# A nanobody against the exposed strands of YabP

A site built mostly from β-strands poses a mixed chemical problem: exposed backbone groups can take hydrogen bonds, while the side chains between them range from greasy to charged. The target here was such a site on sporulation protein YabP from Bacillales, and the binder was a 112-residue nanobody. All structures and binding effects described were computed, and none was measured.

Target sequence: MLNRKLMEISGVLNVESFDSEEFLLETECGFLMIRGQNLHIKNLNLEQGLVAIEGLVSETAYIDGNAQSKTKGIFGKLFK

Starting nanobody: EVQLVESGGGLVQAGGSLRLSCVASGIAISNENLAWYRQPPGNERDWVATIIGSKVQYADSVKGRFTVSRDNAKNTLYLQMNSLEPEDTATYYCWDLRRKIWGQGTLVTVSS

Residues are numbered sequentially along each chain, without an antibody numbering scheme. Each mutant was built on and compared with the working design, the best found up to that point.

## CDR2 and CDR3 along target residues 13–19

The first mutant was I52N/K55L/Y58I/K100T. In CDR2, I52 had packed against target V15 and F18, K55 had contacted target F18, hydrogen-bonded to its backbone and paired with target D19, and Y58 had grazed target I41. In CDR3, K100 had bonded to the target L13 backbone and touched target L46. Together, the mutations were predicted to worsen binding greatly. No reliable pose emerged; losing hydrophobic and polar contacts at once was a plausible cause.

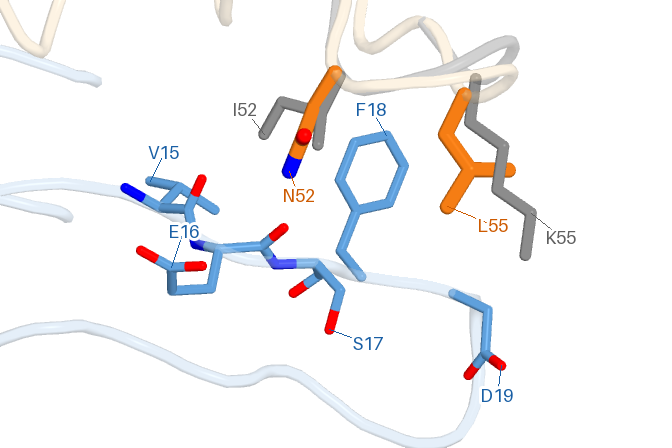
I52N and K55L laid onto the earlier pose near target V15, F18 and D19, with old side chains gray, new ones orange and target residues blue. The close-ups each come from a single predicted structure, whose polar contacts are dashed; a bond that most other predictions lack is treated as absent in the text.

R98K altered a CDR3 arginine that had only brushed target N14 and E16. With it installed, the nanobody was modelled as a roughly equivalent binder, and the working design stayed unchanged. Lysine still brushed target N14, suggesting that either cation suited this peripheral position.

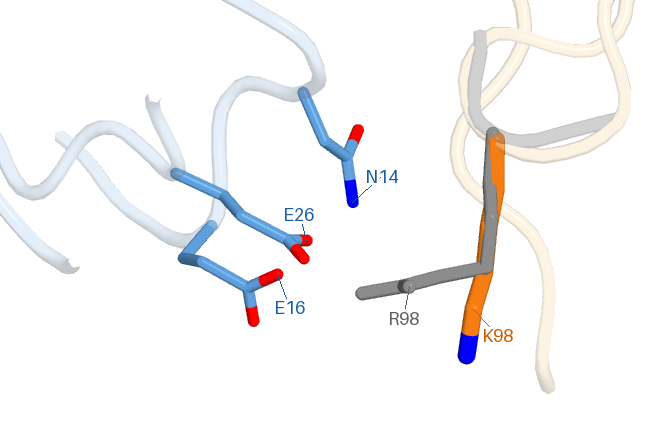
R98K near target N14, E16 and E26.

## The hydrophobic patch and its borders

T50L/R98K combined that mutation with one at CDR2 T50, which had rested against target L44. The pair made the binder stickier in the predictions and became the working design. L50 reached target V15 and F18 as well as L44, and framework Y37 gained packing on target L44. Because R98K alone had been neutral, the gain probably came from leucine covering the hydrophobic patch more fully.

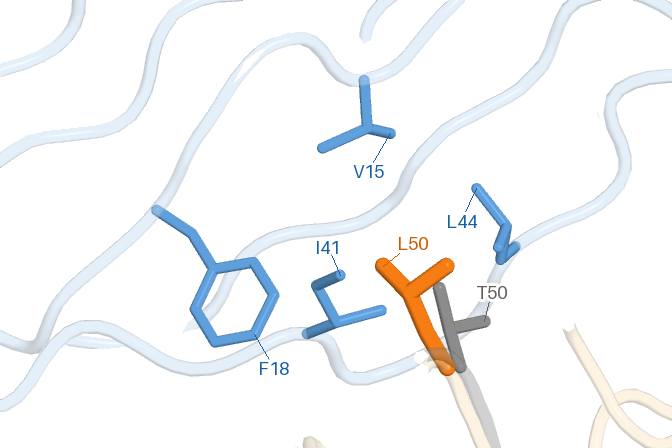
T50L beside target V15, F18, I41 and L44.

N33T/K55N replaced CDR1 N33, hydrogen-bonded to the target V15 backbone, and K55, which lay against target F18 and bonded to its backbone. Predicted affinity fell below that of the working design. N55 kept both interactions, but T33 lost its bond. Binder Y37 also lost its packing on target L44, and K100 its backbone bond, hinting at a wider shift that could not be assigned to either mutation.

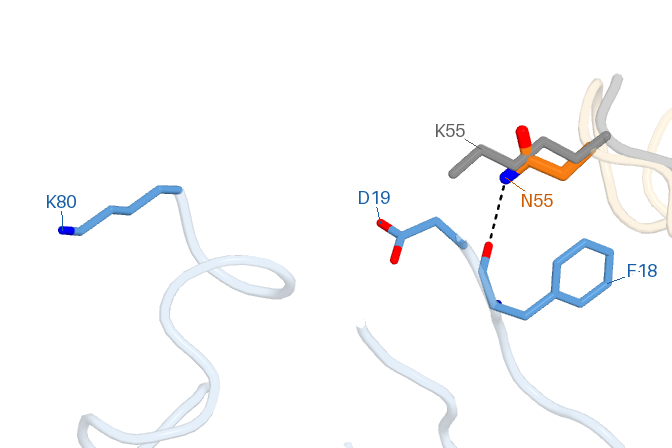
K55N near target F18, D19 and K80.

In L97Y/K98R, the CDR3 leucine had packed against target V15 and L46, while the lysine had skimmed target N14. This mutant was predicted to reduce affinity. Y97 contacted target N14, L44 and L46 but not V15, and binder W95 packing and the W102 hydrogen bond to target E47 disappeared. With arginine and lysine previously interchangeable at 98, the bulky tyrosine had probably disturbed its neighbours.

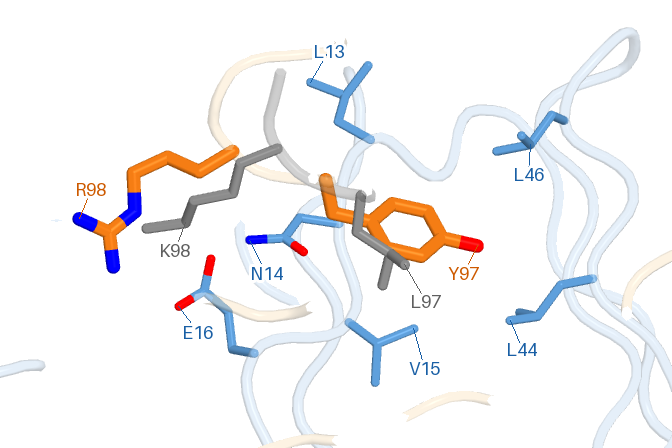
L97Y and K98R near target N14, V15, L44 and L46.

V56Y/L97G/K98N/K100S changed the same CDR3 pair, along with V56, at the fringe of target F18, and K100, bonded to the target L13 backbone. The set was expected to weaken binding severely, and no dependable pose was obtained. Stripping CDR3 of its contacting side chains could explain this, although the added tyrosine might also have contributed.

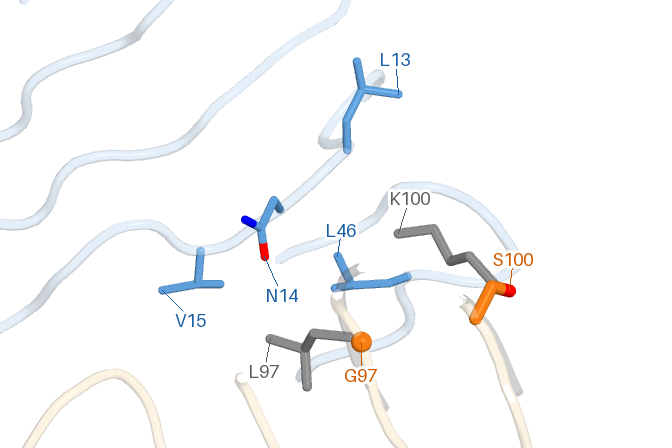
L97G and K100S laid onto the earlier pose near target L13, N14, V15 and L46.

N33Q/I52L/V56I/L97G involved the target V15 region from several sides: N33 had bonded to its backbone, I52 and L97 had packed against it, and V56 had grazed nearby target F18. The result was a predicted inferior binder. Q33 kept the backbone bond and added one to target N14, but L52 shifted to target S17 and F18, and G97 lost the leucine's packing. The extra hydrogen bond apparently could not offset the lost hydrophobic cover.

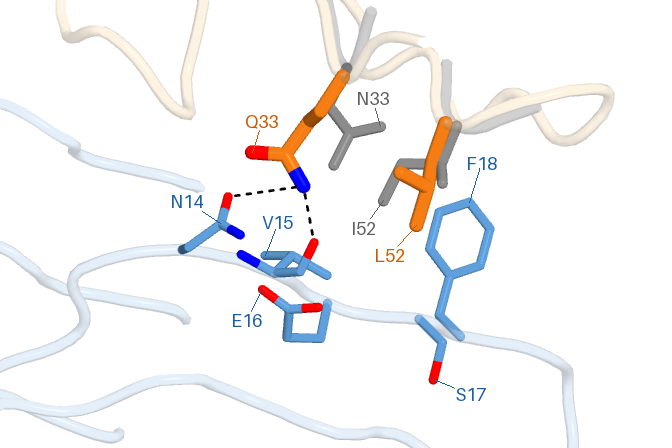
I52L and N33Q along target N14 to F18.

L50V/K100L shortened the residue spanning target V15, F18 and L44 and removed the lysine bonded to the target L13 backbone. It left the binder less sticky in the model. V50 reached only target L44, as threonine had, while L100 met target L46 but had no side-chain hydrogen-bond donor. Either loss could have been responsible.

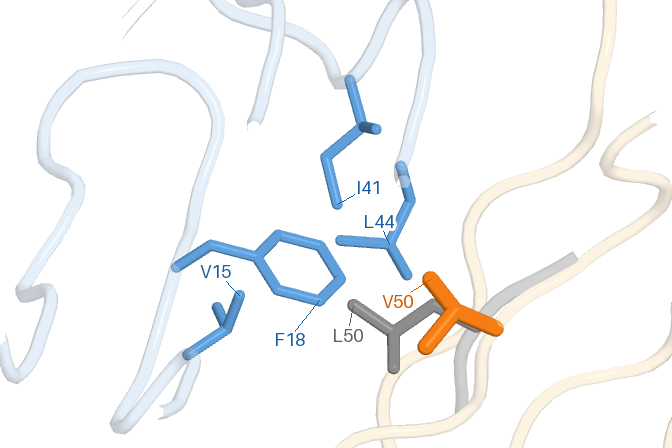
L50V beside target V15, F18, I41 and L44.

## The strand around target I41

Q57W/W95K replaced CDR2 Q57, which had nestled against target F18, H40 and I41 and bonded to the I41 backbone, and CDR3 W95, which had lain against target E47. Computed affinity dropped sharply, with no credible pose. Tryptophan may have been too large for the glutamine's niche, though the two mutations were not separated.

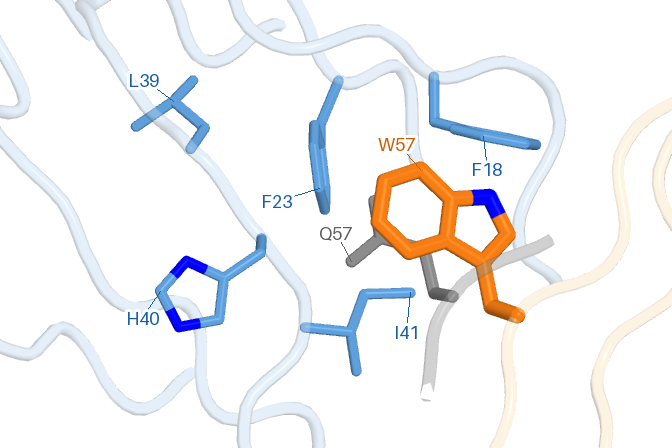
Q57W among target F18, F23, L39, H40 and I41.

Q57L changed that glutamine alone. Relative to the working design, it was predicted to reduce affinity drastically, again without a trustworthy pose. Leucine is similar in size but cannot hydrogen-bond through its side chain, suggesting that this niche needed the amide as well as packing.

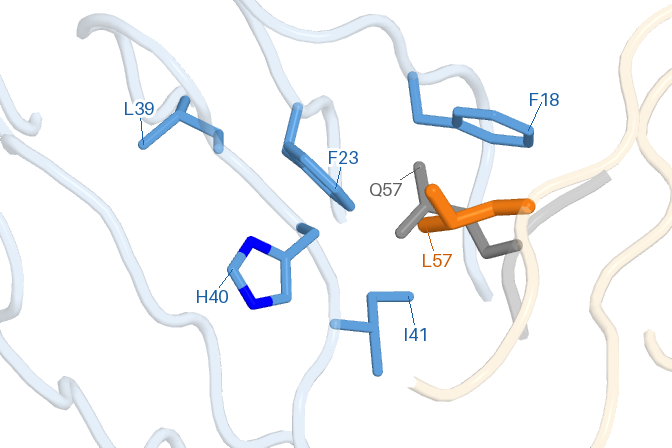
Q57L among target F18, F23, L39, H40 and I41.

## CDR1 and CDR2 around target V15 and F18

N33S shortened the residue bonded to the target V15 backbone. It improved predicted binding and was carried forward. S33 made only glancing contact with target V15, so the contacts did not explain the gain; a smaller side chain may simply have fitted more easily.

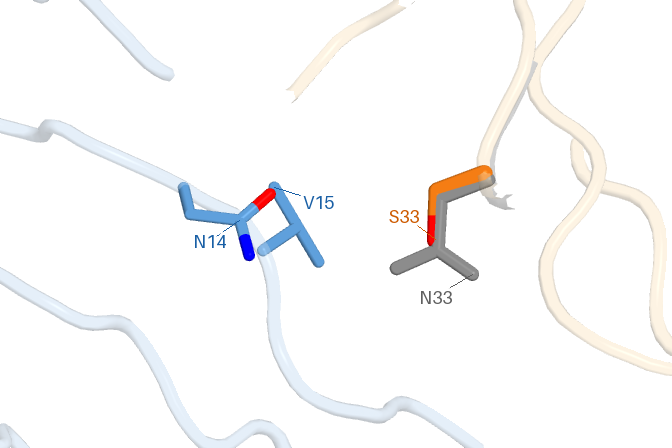
N33S near target N14 and V15.

G53R/K55Q/V56T/Y58V reworked CDR2. G53 had made no stable contact, K55 had packed and hydrogen-bonded at target F18, and V56 and Y58 had grazed target F18 and I41, respectively. With these installed, the nanobody was a predicted superior binder and became the working design. R53 approached target E16 and S17, while Q55 kept the packing without the bond. Binder L50 lost contact with target V15, and W47 with target K42 and N43. Arginine near an acidic residue may have helped, but no mutation was isolated.

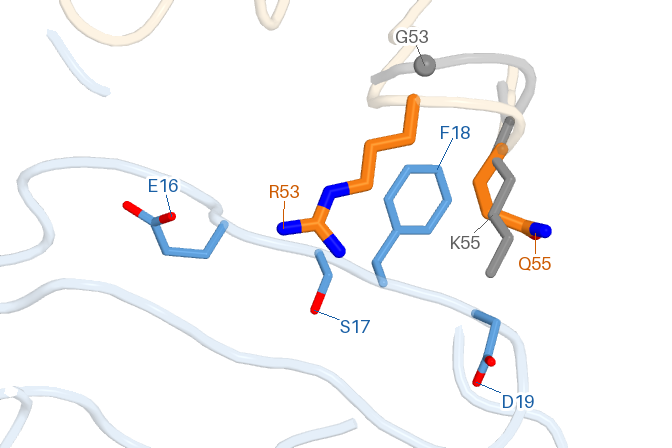
K55Q and G53R along target E16 to D19.

L50F/I52V enlarged the residue against target F18 and L44 and trimmed the one against target V15 and F18. The computed binder became less sticky. F50 added target V15 and I41, and binder S33 gained hydrogen bonds, but V52 lost target V15 and binder K100 lost its backbone bond. The broader contacts of phenylalanine may have come at its neighbours' expense.

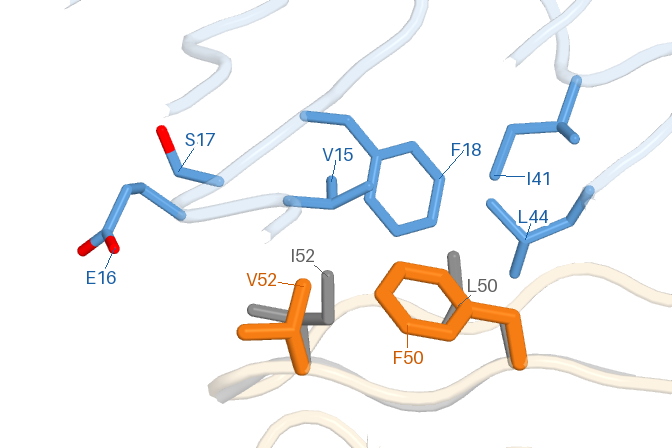
L50F and I52V near target V15, F18, I41 and L44.

S33T added a methyl group to the serine that skimmed target V15. Predicted affinity was greatly diminished. T33 skimmed the same residue, leaving the contacts uninformative. Branching close to the backbone may have been poorly tolerated, consistent with the earlier N33T/K55N mutant.

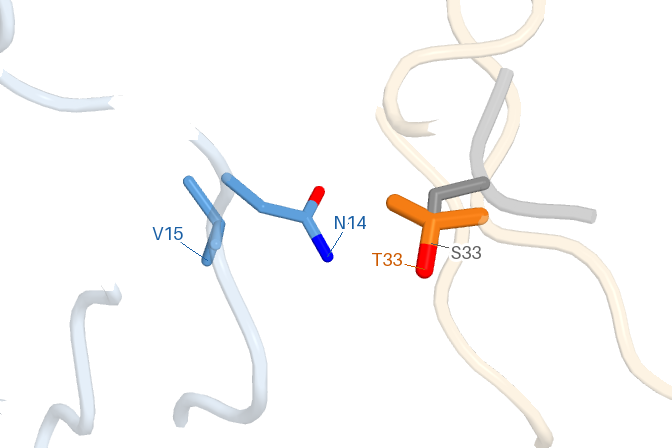
S33T near target N14 and V15.

## The flanks at target E47 and I41

S30A/W95N changed a CDR1 serine with no stable contact and the tryptophan against target E47. It was predicted to roughly preserve affinity and was not adopted. N95 made no lasting contact, but salt bridges appeared from binder R45 to target E47 and from binder K98 to target E26, perhaps compensating.

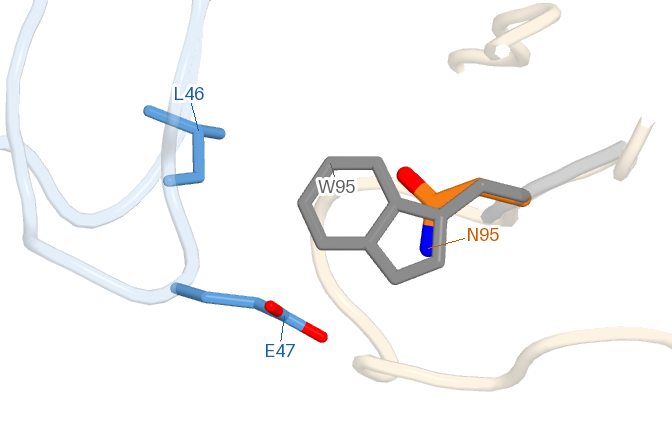
W95N near target L46 and E47.

Q57H placed an imidazole where glutamine had contacted target F18, H40 and I41 and bonded to the I41 backbone. It worsened predicted binding greatly. Histidine retained all these interactions, so the contacts offered no explanation. A rigid ring may have met the required geometry less comfortably than a flexible amide.

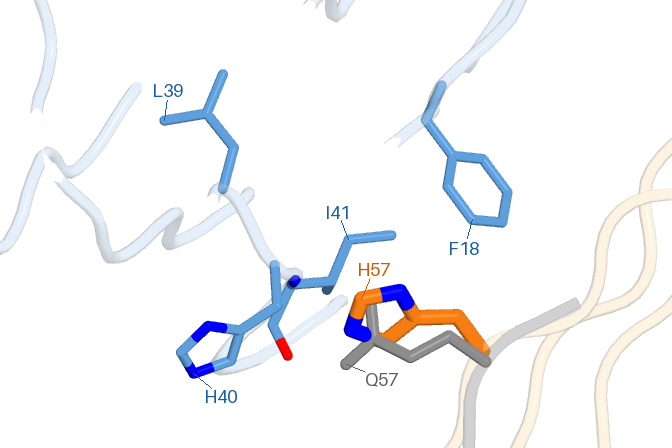
Q57H among target F18, L39, H40 and I41.

## What the predictions favored

The best design carried N33S/T50L/G53R/K55Q/V56T/Y58V/R98K. It was predicted to bind far better than the starting nanobody, with moderate confidence in the modelled interface.

Final nanobody: EVQLVESGGGLVQAGGSLRLSCVASGIAISNESLAWYRQPPGNERDWVALIIRSQTQVADSVKGRFTVSRDNAKNTLYLQMNSLEPEDTATYYCWDLKRKIWGQGTLVTVSS

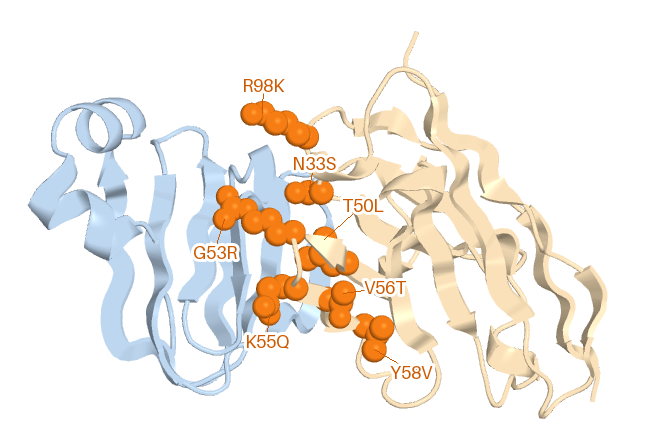
The final complex, with the target pale blue, the binder pale orange and side chains differing from the start as orange spheres.

The predictions favored medium-sized aliphatic side chains over target V15, F18, L44 and L46, supplied by binder L50, I52 and L97. Around this patch, they favored glutamine at binder 57 for the target I41 backbone, a small serine at 33 and, less certainly, K100 for the target L13 backbone. The untested framework also carried the interface: binder Y37 and W47 at target L44, D60 at target K42 and W102 at target E47.

Binder positions 95 and 98 appeared more tolerant. The changes to avoid were threonine at 33 and leucine, histidine or probably tryptophan at 57. Mutants that shrank binder 50, 52 or 97, or put aromatic rings at 50 or 97, were also disfavored, although each carried other mutations.